Side-chain replacements in a minibinder against a rosid serine/threonine-protein kinase

A binder at this site has to cover exposed aromatic and aliphatic side chains while accommodating the arginines, lysines and acidic residues that border them. Burying nonpolar surface is generally favorable, but taking a charge out of water is costly unless it finds a partner. The site lies on a largely helical portion of a serine/threonine-protein kinase from rosids, and the binder is a 71-residue miniprotein that meets it with two helices. All structures and binding effects described here are computed, and none comes from an experiment.

Target sequence: MAGTQVDTLAACGQYAAFMTSCIVLQQSAEGLADILKNQRLSFQMWTNQIQEMLNSKKRGDAAFRSKDFANALSYYKQFINGGTMISPTVFARRCLCYLMSEMPQEALGDAMQAQVIAPEWPTAFYLQAAALFSLGMDNDAQESLKDGTSLETLRHRN

Starting binder: SRRKHRLRAEIVRPILRDARSQVEEIAELIEEVDDPDGGGRPPLKPEAKLKLFQIEDFIELQKDIAAYMRA

The predicted pose of the binder on its target:
Amino acid sequence: MAGTQVDTLAACGQYAAFMTSCIVLQQSAEGLADILKNQRLSFQMWTNQIQEMLNSKKRGDAAFRSKDFANALSYYKQFINGGTMISPTVFARRCLCYLMSEMPQEALGDAMQAQVIAPEWPTAFYLQAAALFSLGMDNDAQESLKDGTSLETLRHRN
Amino acid sequence: SRRKHRLRAEIVRPILRDARSQVEEIAELIEEVDDPDGGGRPPLKPEAKLKLFQIEDFIELQKDIAAYMRA
């Protein structure tokens, strides 16, 4: 890290995070090219959006640990609705908040989103099973558990 | 199932197992980064930066689930 233009280095780090979050948003390749053409202003606005999003995640985690699930949900919703970074673990965290709040339909939706974003991540299937159990759909929940276990069995070093 | 939490044990156990597996993957990644003869990696490593975010959030998620079970 050279240390000479700290704002530029921070924007590069946020740019890398943005690129990875766009795996599901592969159709935004054209939008990315436009952003890079307006790099000076676009980088500053993009960096600010990323910081606000990361602050929302941090505040959500603090609220969750305090068992303040209403505020945790609000902060995770802020993170997700910002749309700048797509994270399967934040959907998983909101799913947990919904489960703790006895809102299993909403939990199921977030578990499914985590599964869409990270289809080889067994925890997304286990969270889906938790939501399905809470909905009384035990057979579907057991299938989801089996799918998660199968993914773990296939994993080597990934 | 434990009375102090709402997650079923058959859900929590696999989640914690998966989180441990991810931590082991991280340890292998760190050893790979310690191989300077493996190539001139750029100073900015987008994959490494994203892995660091995922690593931190996976670890914190495991801790958050475990803390819930203890309450």

In the starting model, binder helix 1 runs along target T123, Y126 and F133 and reaches the charged residues E152 and R155. Helix 2 crosses target T89, W121 and L96, beside a basic patch formed by K57, R65 and R93. Each mutant is built from the incumbent, the best design so far, and compared with it. Replacements always refer to the binder.

1. With P14->R/Q22->F, predicted binding is weaker. In the starting design, binder P14 rests on target Y126 and binder Q22 on target R155. The mutant cannot be placed reliably on the target, so its contacts are unknown and neither replacement can be singled out. The starting design remains the incumbent.

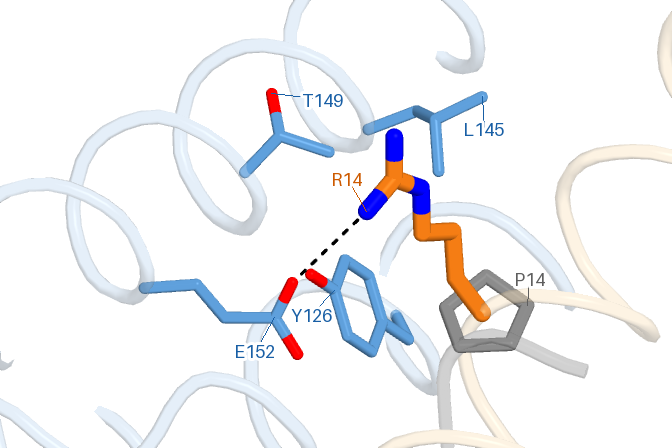
P14->R near target Y126, L145, T149 and E152, with the old side chain in gray, the new one in orange and target residues in blue. In every panel, a dashed line is a polar contact in that particular model; the text follows the consensus of the predictions, so the two can differ.

2. L61->W/D64->G is expected to reduce affinity and is not kept. Binder L61 lies against target R93 and W121, while binder D64 forms salt bridges with target R65 and R93. No dependable model of the new complex emerges. Tryptophan may be too large for the space, and glycine both removes the charge and tends to destabilize a helix.

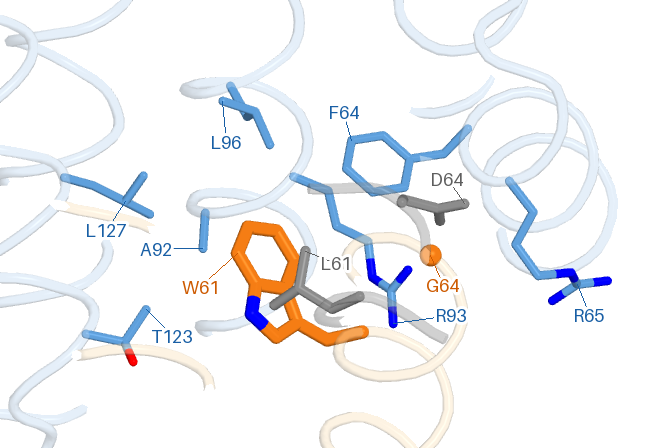
L61->W/D64->G beside target F64, R65, R93 and L96.

3. E10->V/Q22->D/E28->K leaves predicted binding about the same, and the incumbent stands. Binder positions 10 and 22 lose their respective contacts with target F133 and R155, and position 28 has no consistent partner with either charge. The binder shifts, so that its Q54 gains hydrogen bonds to target S87 and T89 while its D18 loses those to target W121 and the T123 backbone. These gains and losses may offset each other.

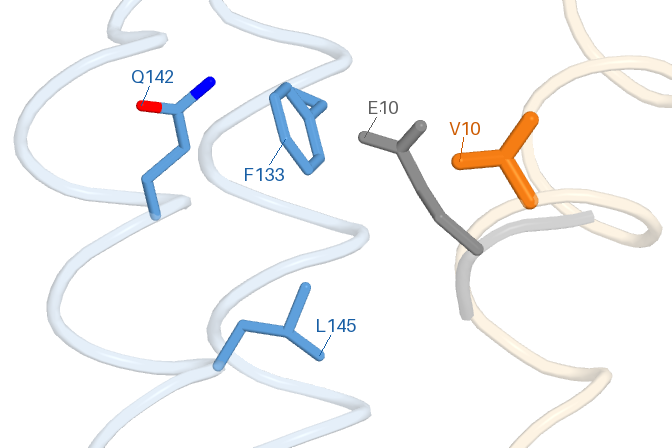
E10->V with target F133, Q142 and L145.

4. The predicted effect of I11->M/L44->M/Y68->R is negative, and the mutant is set aside. Binder I11 sits among target Y126, A129, A130, F133 and L145, binder Y68 touches target M100, and the binder's loop residue L44 has no regular partner. The new contacts are uncertain. A flexible methionine may fill the nonpolar patch less well than isoleucine, although the charge introduced at position 68 could also be responsible.

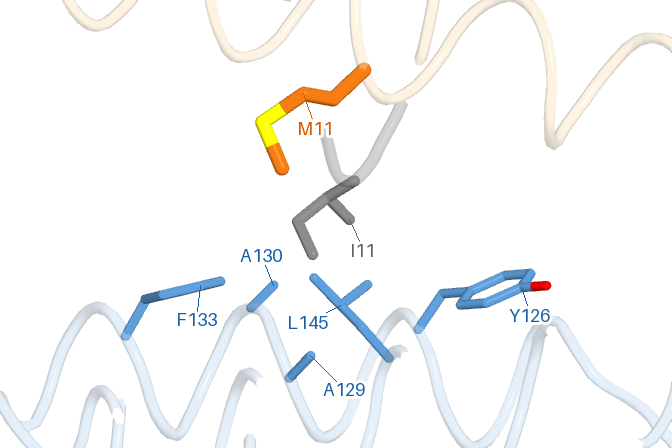
I11->M overlaid among target Y126, A129, A130, F133 and L145.

5. R6->W/E25->S/F53->A is predicted to improve binding, and all three replacements are carried forward. Where binder R6 only grazes target M100, tryptophan lies against target L96, L99, M100 and A130. Binder position 25 has no steady contact before or after, and A53 gives up the phenylalanine's contact with target M85. The binder also moves, gaining a hydrogen bond from its Q62 to target T123 and losing some helix 1 packing. Nonpolar burial by the indole is a plausible contributor, but it is not tested alone.

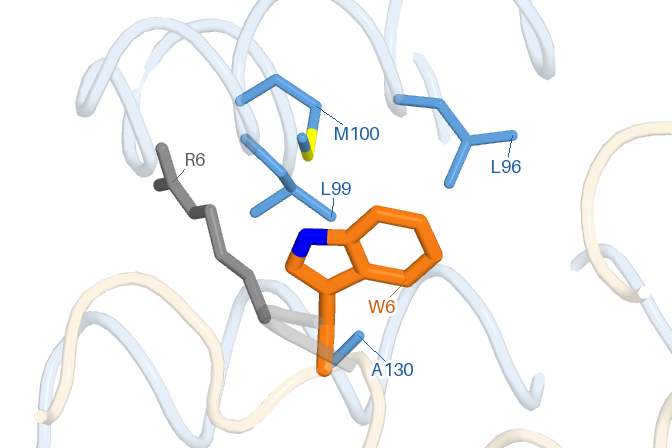
R6->W overlaid beside target L96, L99, M100 and A130.

6. Predicted binding is stronger with S21->G/F58->M, which becomes the incumbent. Glycine forfeits the hydrogen bonds of binder S21 to target R155 and H156. Methionine keeps the phenylalanine's contacts with target T89 and W121 but not with P88. These local losses do not explain the improvement. A subtle reseating of helix 1 may contribute, since binder R17 gains packing against target E152 and binder D18 gains a hydrogen bond to the target T123 backbone.

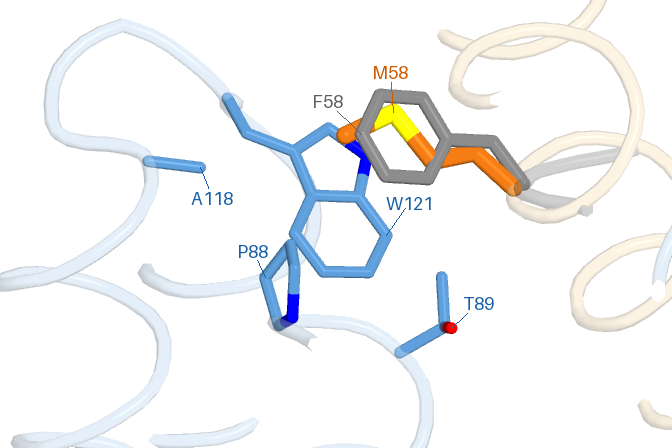
F58->M with target P88, T89, A118 and W121.

7. S1->R/L61->D is computed to be strongly unfavorable and is discarded. Binder S1 makes no lasting contact, whereas binder L61 covers target R93 and W121. The mutant has no reliable bound arrangement. Position 61 is the likelier cause, because a carboxylate in a sheltered space may lose more through dehydration than it recovers from a neighboring arginine.

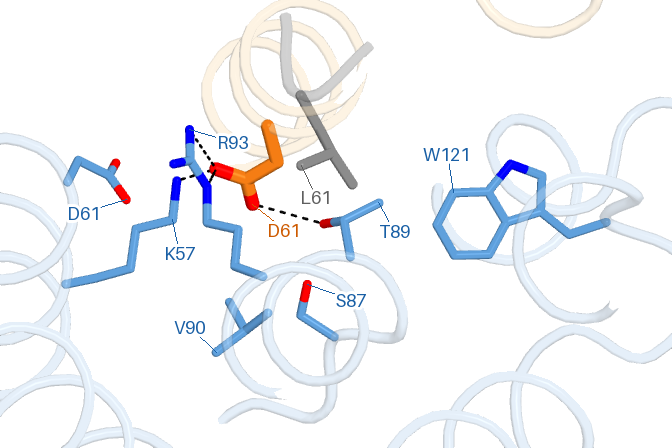
L61->D near target K57, T89, R93 and W121.

8. L7->Q/L61->V/I65->A is expected to enhance affinity, and this mutant takes over as the incumbent. Binder L7 has no stable contact by this stage, but glutamine there reaches target F133. Binder V61 retains target R93 and W121 and adds T89, and binder A65 still touches target L96. Nearby, binder Q62 gains packing against target W121 and T123, and binder Y68 bonds to the backbone of target R65, though a few contacts elsewhere lapse. The smaller nonpolar side chains may let helix 2 settle more closely, but their effect cannot be separated from that of Q7.

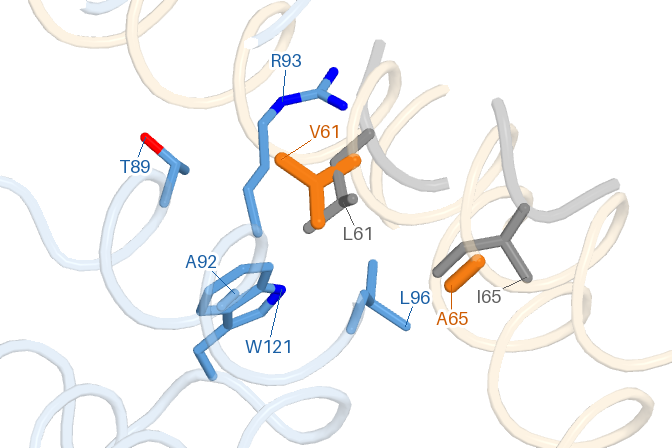
L61->V/I65->A beside target T89, A92, R93, L96 and W121.

9. For D18->K/M58->L/D64->A, predicted binding is much weaker, so the incumbent is retained. Binder D18 hydrogen-bonds to both the side chain and backbone of target T123 and pairs with target R155. Binder M58 touches target W121, and binder D64 pairs with target R65 and R93. Although the mutant's placement is unresolved, losing both carboxylates and putting lysine near an arginine would be expected to spoil the charge match on both helices.

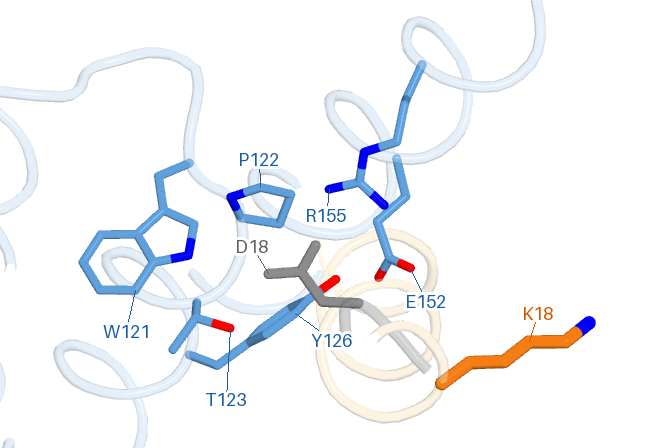
D18->K overlaid near target W121, P122, T123, E152 and R155.

10. P14->L/R17->S/Q62->M has an essentially neutral predicted effect and is not adopted. Binder L14 keeps target Y126 and extends to L145. Binder S17 hydrogen-bonds to target E152 but lacks the arginine's salt bridge to that residue and its bond to target Y126. Binder M62 still touches target T123, without the glutamine's hydrogen bond or its contact with target W121. Added nonpolar packing may balance the lost polar interactions.

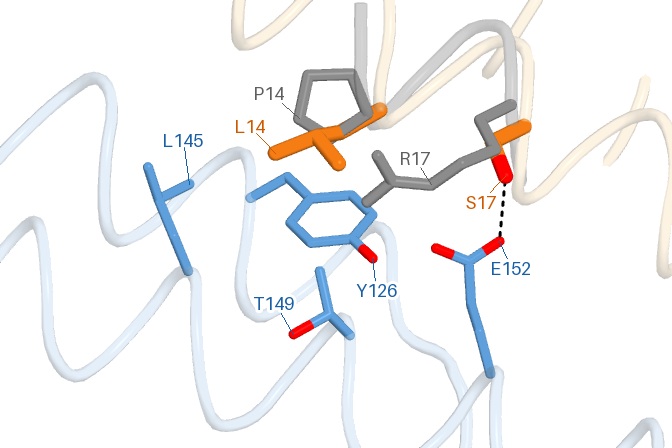
P14->L/R17->S with target Y126, L145, T149 and E152.

11. Computed affinity changes little with Q7->W/E56->I/M58->I, and the incumbent stays. In a shifted complex, binder W7 spreads from target F133 to A130 and S134, binder position 56 exchanges target A2 for C12, and binder I58 maintains the contact with target W121. Binder Q62 loses its packing on that tryptophan. More hydrophobic surface at these positions brings no net predicted gain.

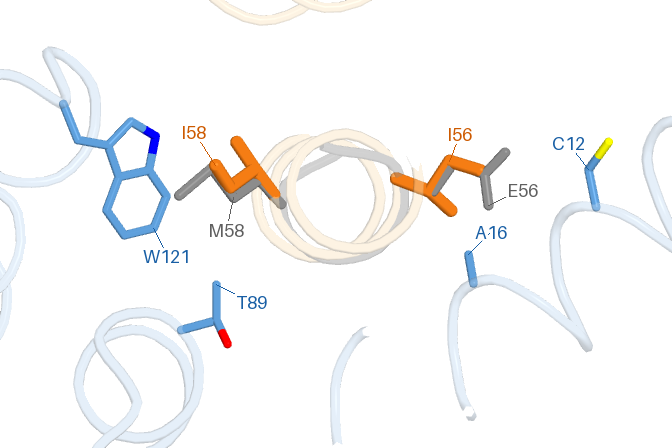
E56->I/M58->I overlaid beside target C12, A16, T89 and W121.

12. Q22->T/D64->F is predicted to bind about as well as the incumbent, which it does not displace. Binder position 22 stays at the fringe, near target R155. The new phenylalanine at binder position 64 lies against the target's own F64 and R65, and the salt bridges to target R65 and R93 disappear. Binder D57, however, now pairs with target R93. That substitute ion pair and the aromatic packing may together compensate.

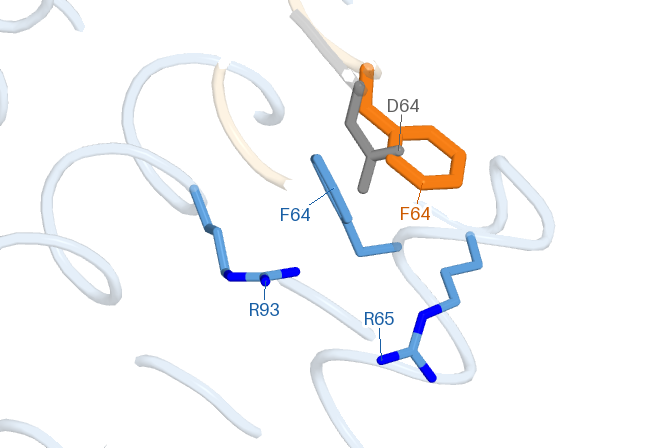
Binder D64->F with target F64, R65 and R93.

13. I15->T/E28->T is predicted to impair binding severely and is dropped. Binder I15 lies on target T123 and Y126, while binder E28 has no persistent contact. The mutant yields no trustworthy complex. Because position 28 also changes in mutant 3 with little overall effect, the more probable cause is the smaller, polar threonine at position 15, which would cover the tyrosine less well. Threonine's low helix propensity could matter at either position.

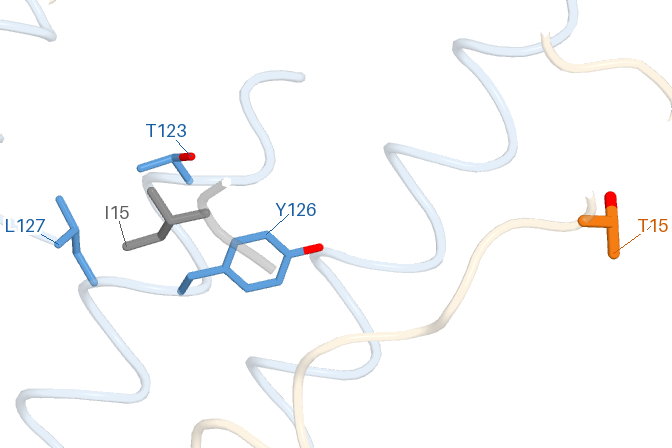
I15->T overlaid next to target T123, Y126 and L127.

14. The predicted effect of S25->E/V61->E is strongly negative, leaving the incumbent in place. Binder S25 only brushes target R155, whereas binder V61 nestles among target T89, R93 and W121. The new contacts cannot be assigned. Together with mutant 7, this suggests that position 61 tolerates an acid poorly, perhaps because it meets the hydrocarbon stem of the arginine more than its charged tip.

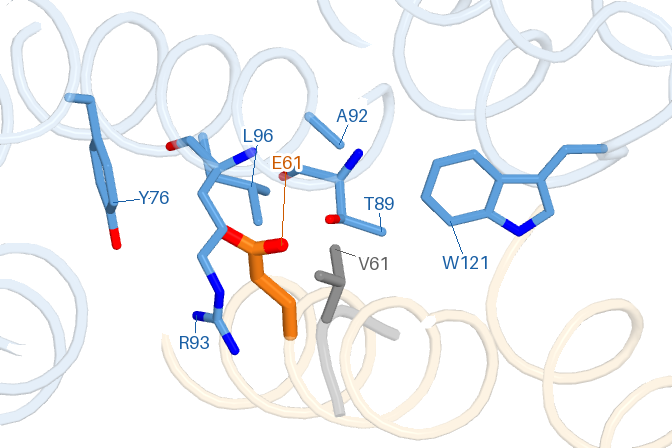
V61->E overlaid among target T89, A92, R93, L96 and W121.

15. D18->M/D57->Q/Q62->E is expected to reduce affinity sharply and is not carried forward. The bound geometry is uncertain, but methionine cannot reproduce the polar bonds of binder D18 to target T123 and R155. Glutamine also removes the charge that pairs binder D57 with target K57, and glutamate adds a charge where binder Q62 meets target W121 and T123. Any of these could contribute. The loss of D18 is shared with mutant 9, though neither mutant isolates it.

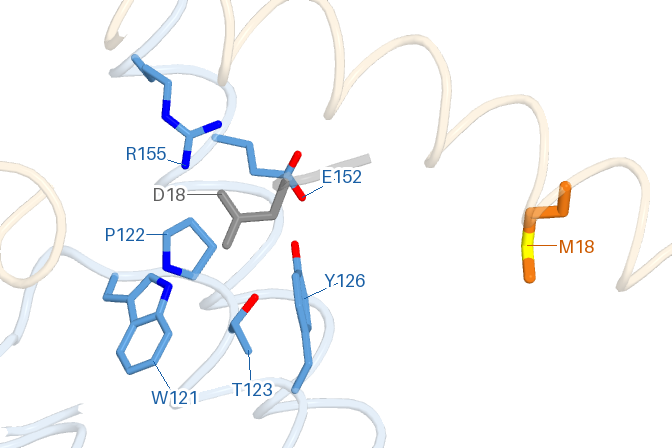
D18->M overlaid near target W121, P122, T123, E152 and R155.

16. W6->R/P14->L/E24->R is computed to be favorable and becomes the incumbent. Binder W6 no longer holds the contacts seen in mutant 5, and the restored arginine makes no steady ones either. Binder L14 again adds target L145 to Y126, and binder R24 gains a hydrogen bond to target H156. Elsewhere, binder M69 reaches target L96, while binder R17 loses its bond to target Y126. Leucine may also regularize the helix by replacing proline. Unlike mutant 10, this design combines L14 with R17 and Q62, which could explain the difference, as could the replacements at positions 6 and 24.

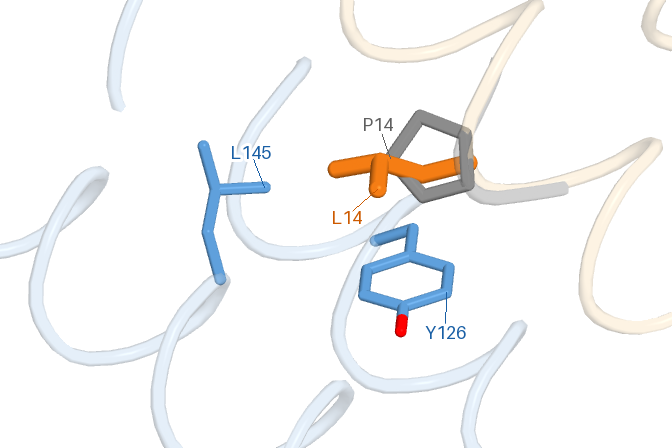
P14->L with target Y126 and L145.

Mutant 16 is the best design overall, with a confidently modelled interface and much stronger predicted binding than the start. Its net replacements are L7->Q/P14->L/S21->G/E24->R/E25->S/F53->A/F58->M/L61->V/I65->A.

Final binder: SRRKHRQRAEIVRLILRDARGQVRSIAELIEEVDDPDGGGRPPLKPEAKLKLAQIEDMIEVQKDAAAYMRA

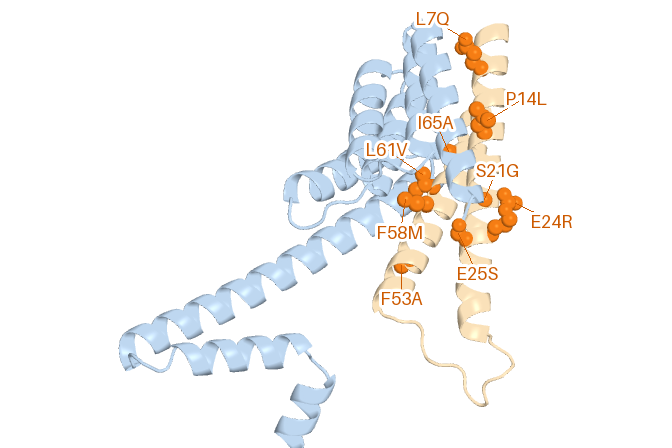
The final complex, with the target in pale blue, the binder in pale orange and side chains that differ from the start as orange spheres.

The predictions favor a nonpolar strip on each binder helix, flanked by matched polar groups, although every assignment is inferred from combined replacements. On helix 1, the strip consists of aliphatic I11, L14 and I15, which cover the target surface around Y126, F133 and L145. Beside it, binder D18 supplies a short carboxylate for target T123 and R155, binder R17 a positive charge for target E152, and binder R24 a hydrogen bond for target H156.

On helix 2, the models favor nonpolar residues of modest size: binder M58, V61 and A65 against target T89, R93, L96 and W121. Binder Q62 offers a neutral hydrogen-bonding group to target T123. Acidic binder D57, E60 and D64 complement target K57, R65 and R93, although phenylalanine appears tolerable at position 64. Extra hydrophobic bulk at binder positions 7 and 56 shows no computed benefit. The predictions argue against an acid or a very large ring at binder position 61, a small polar residue at position 15, and the loss of aspartate at position 18.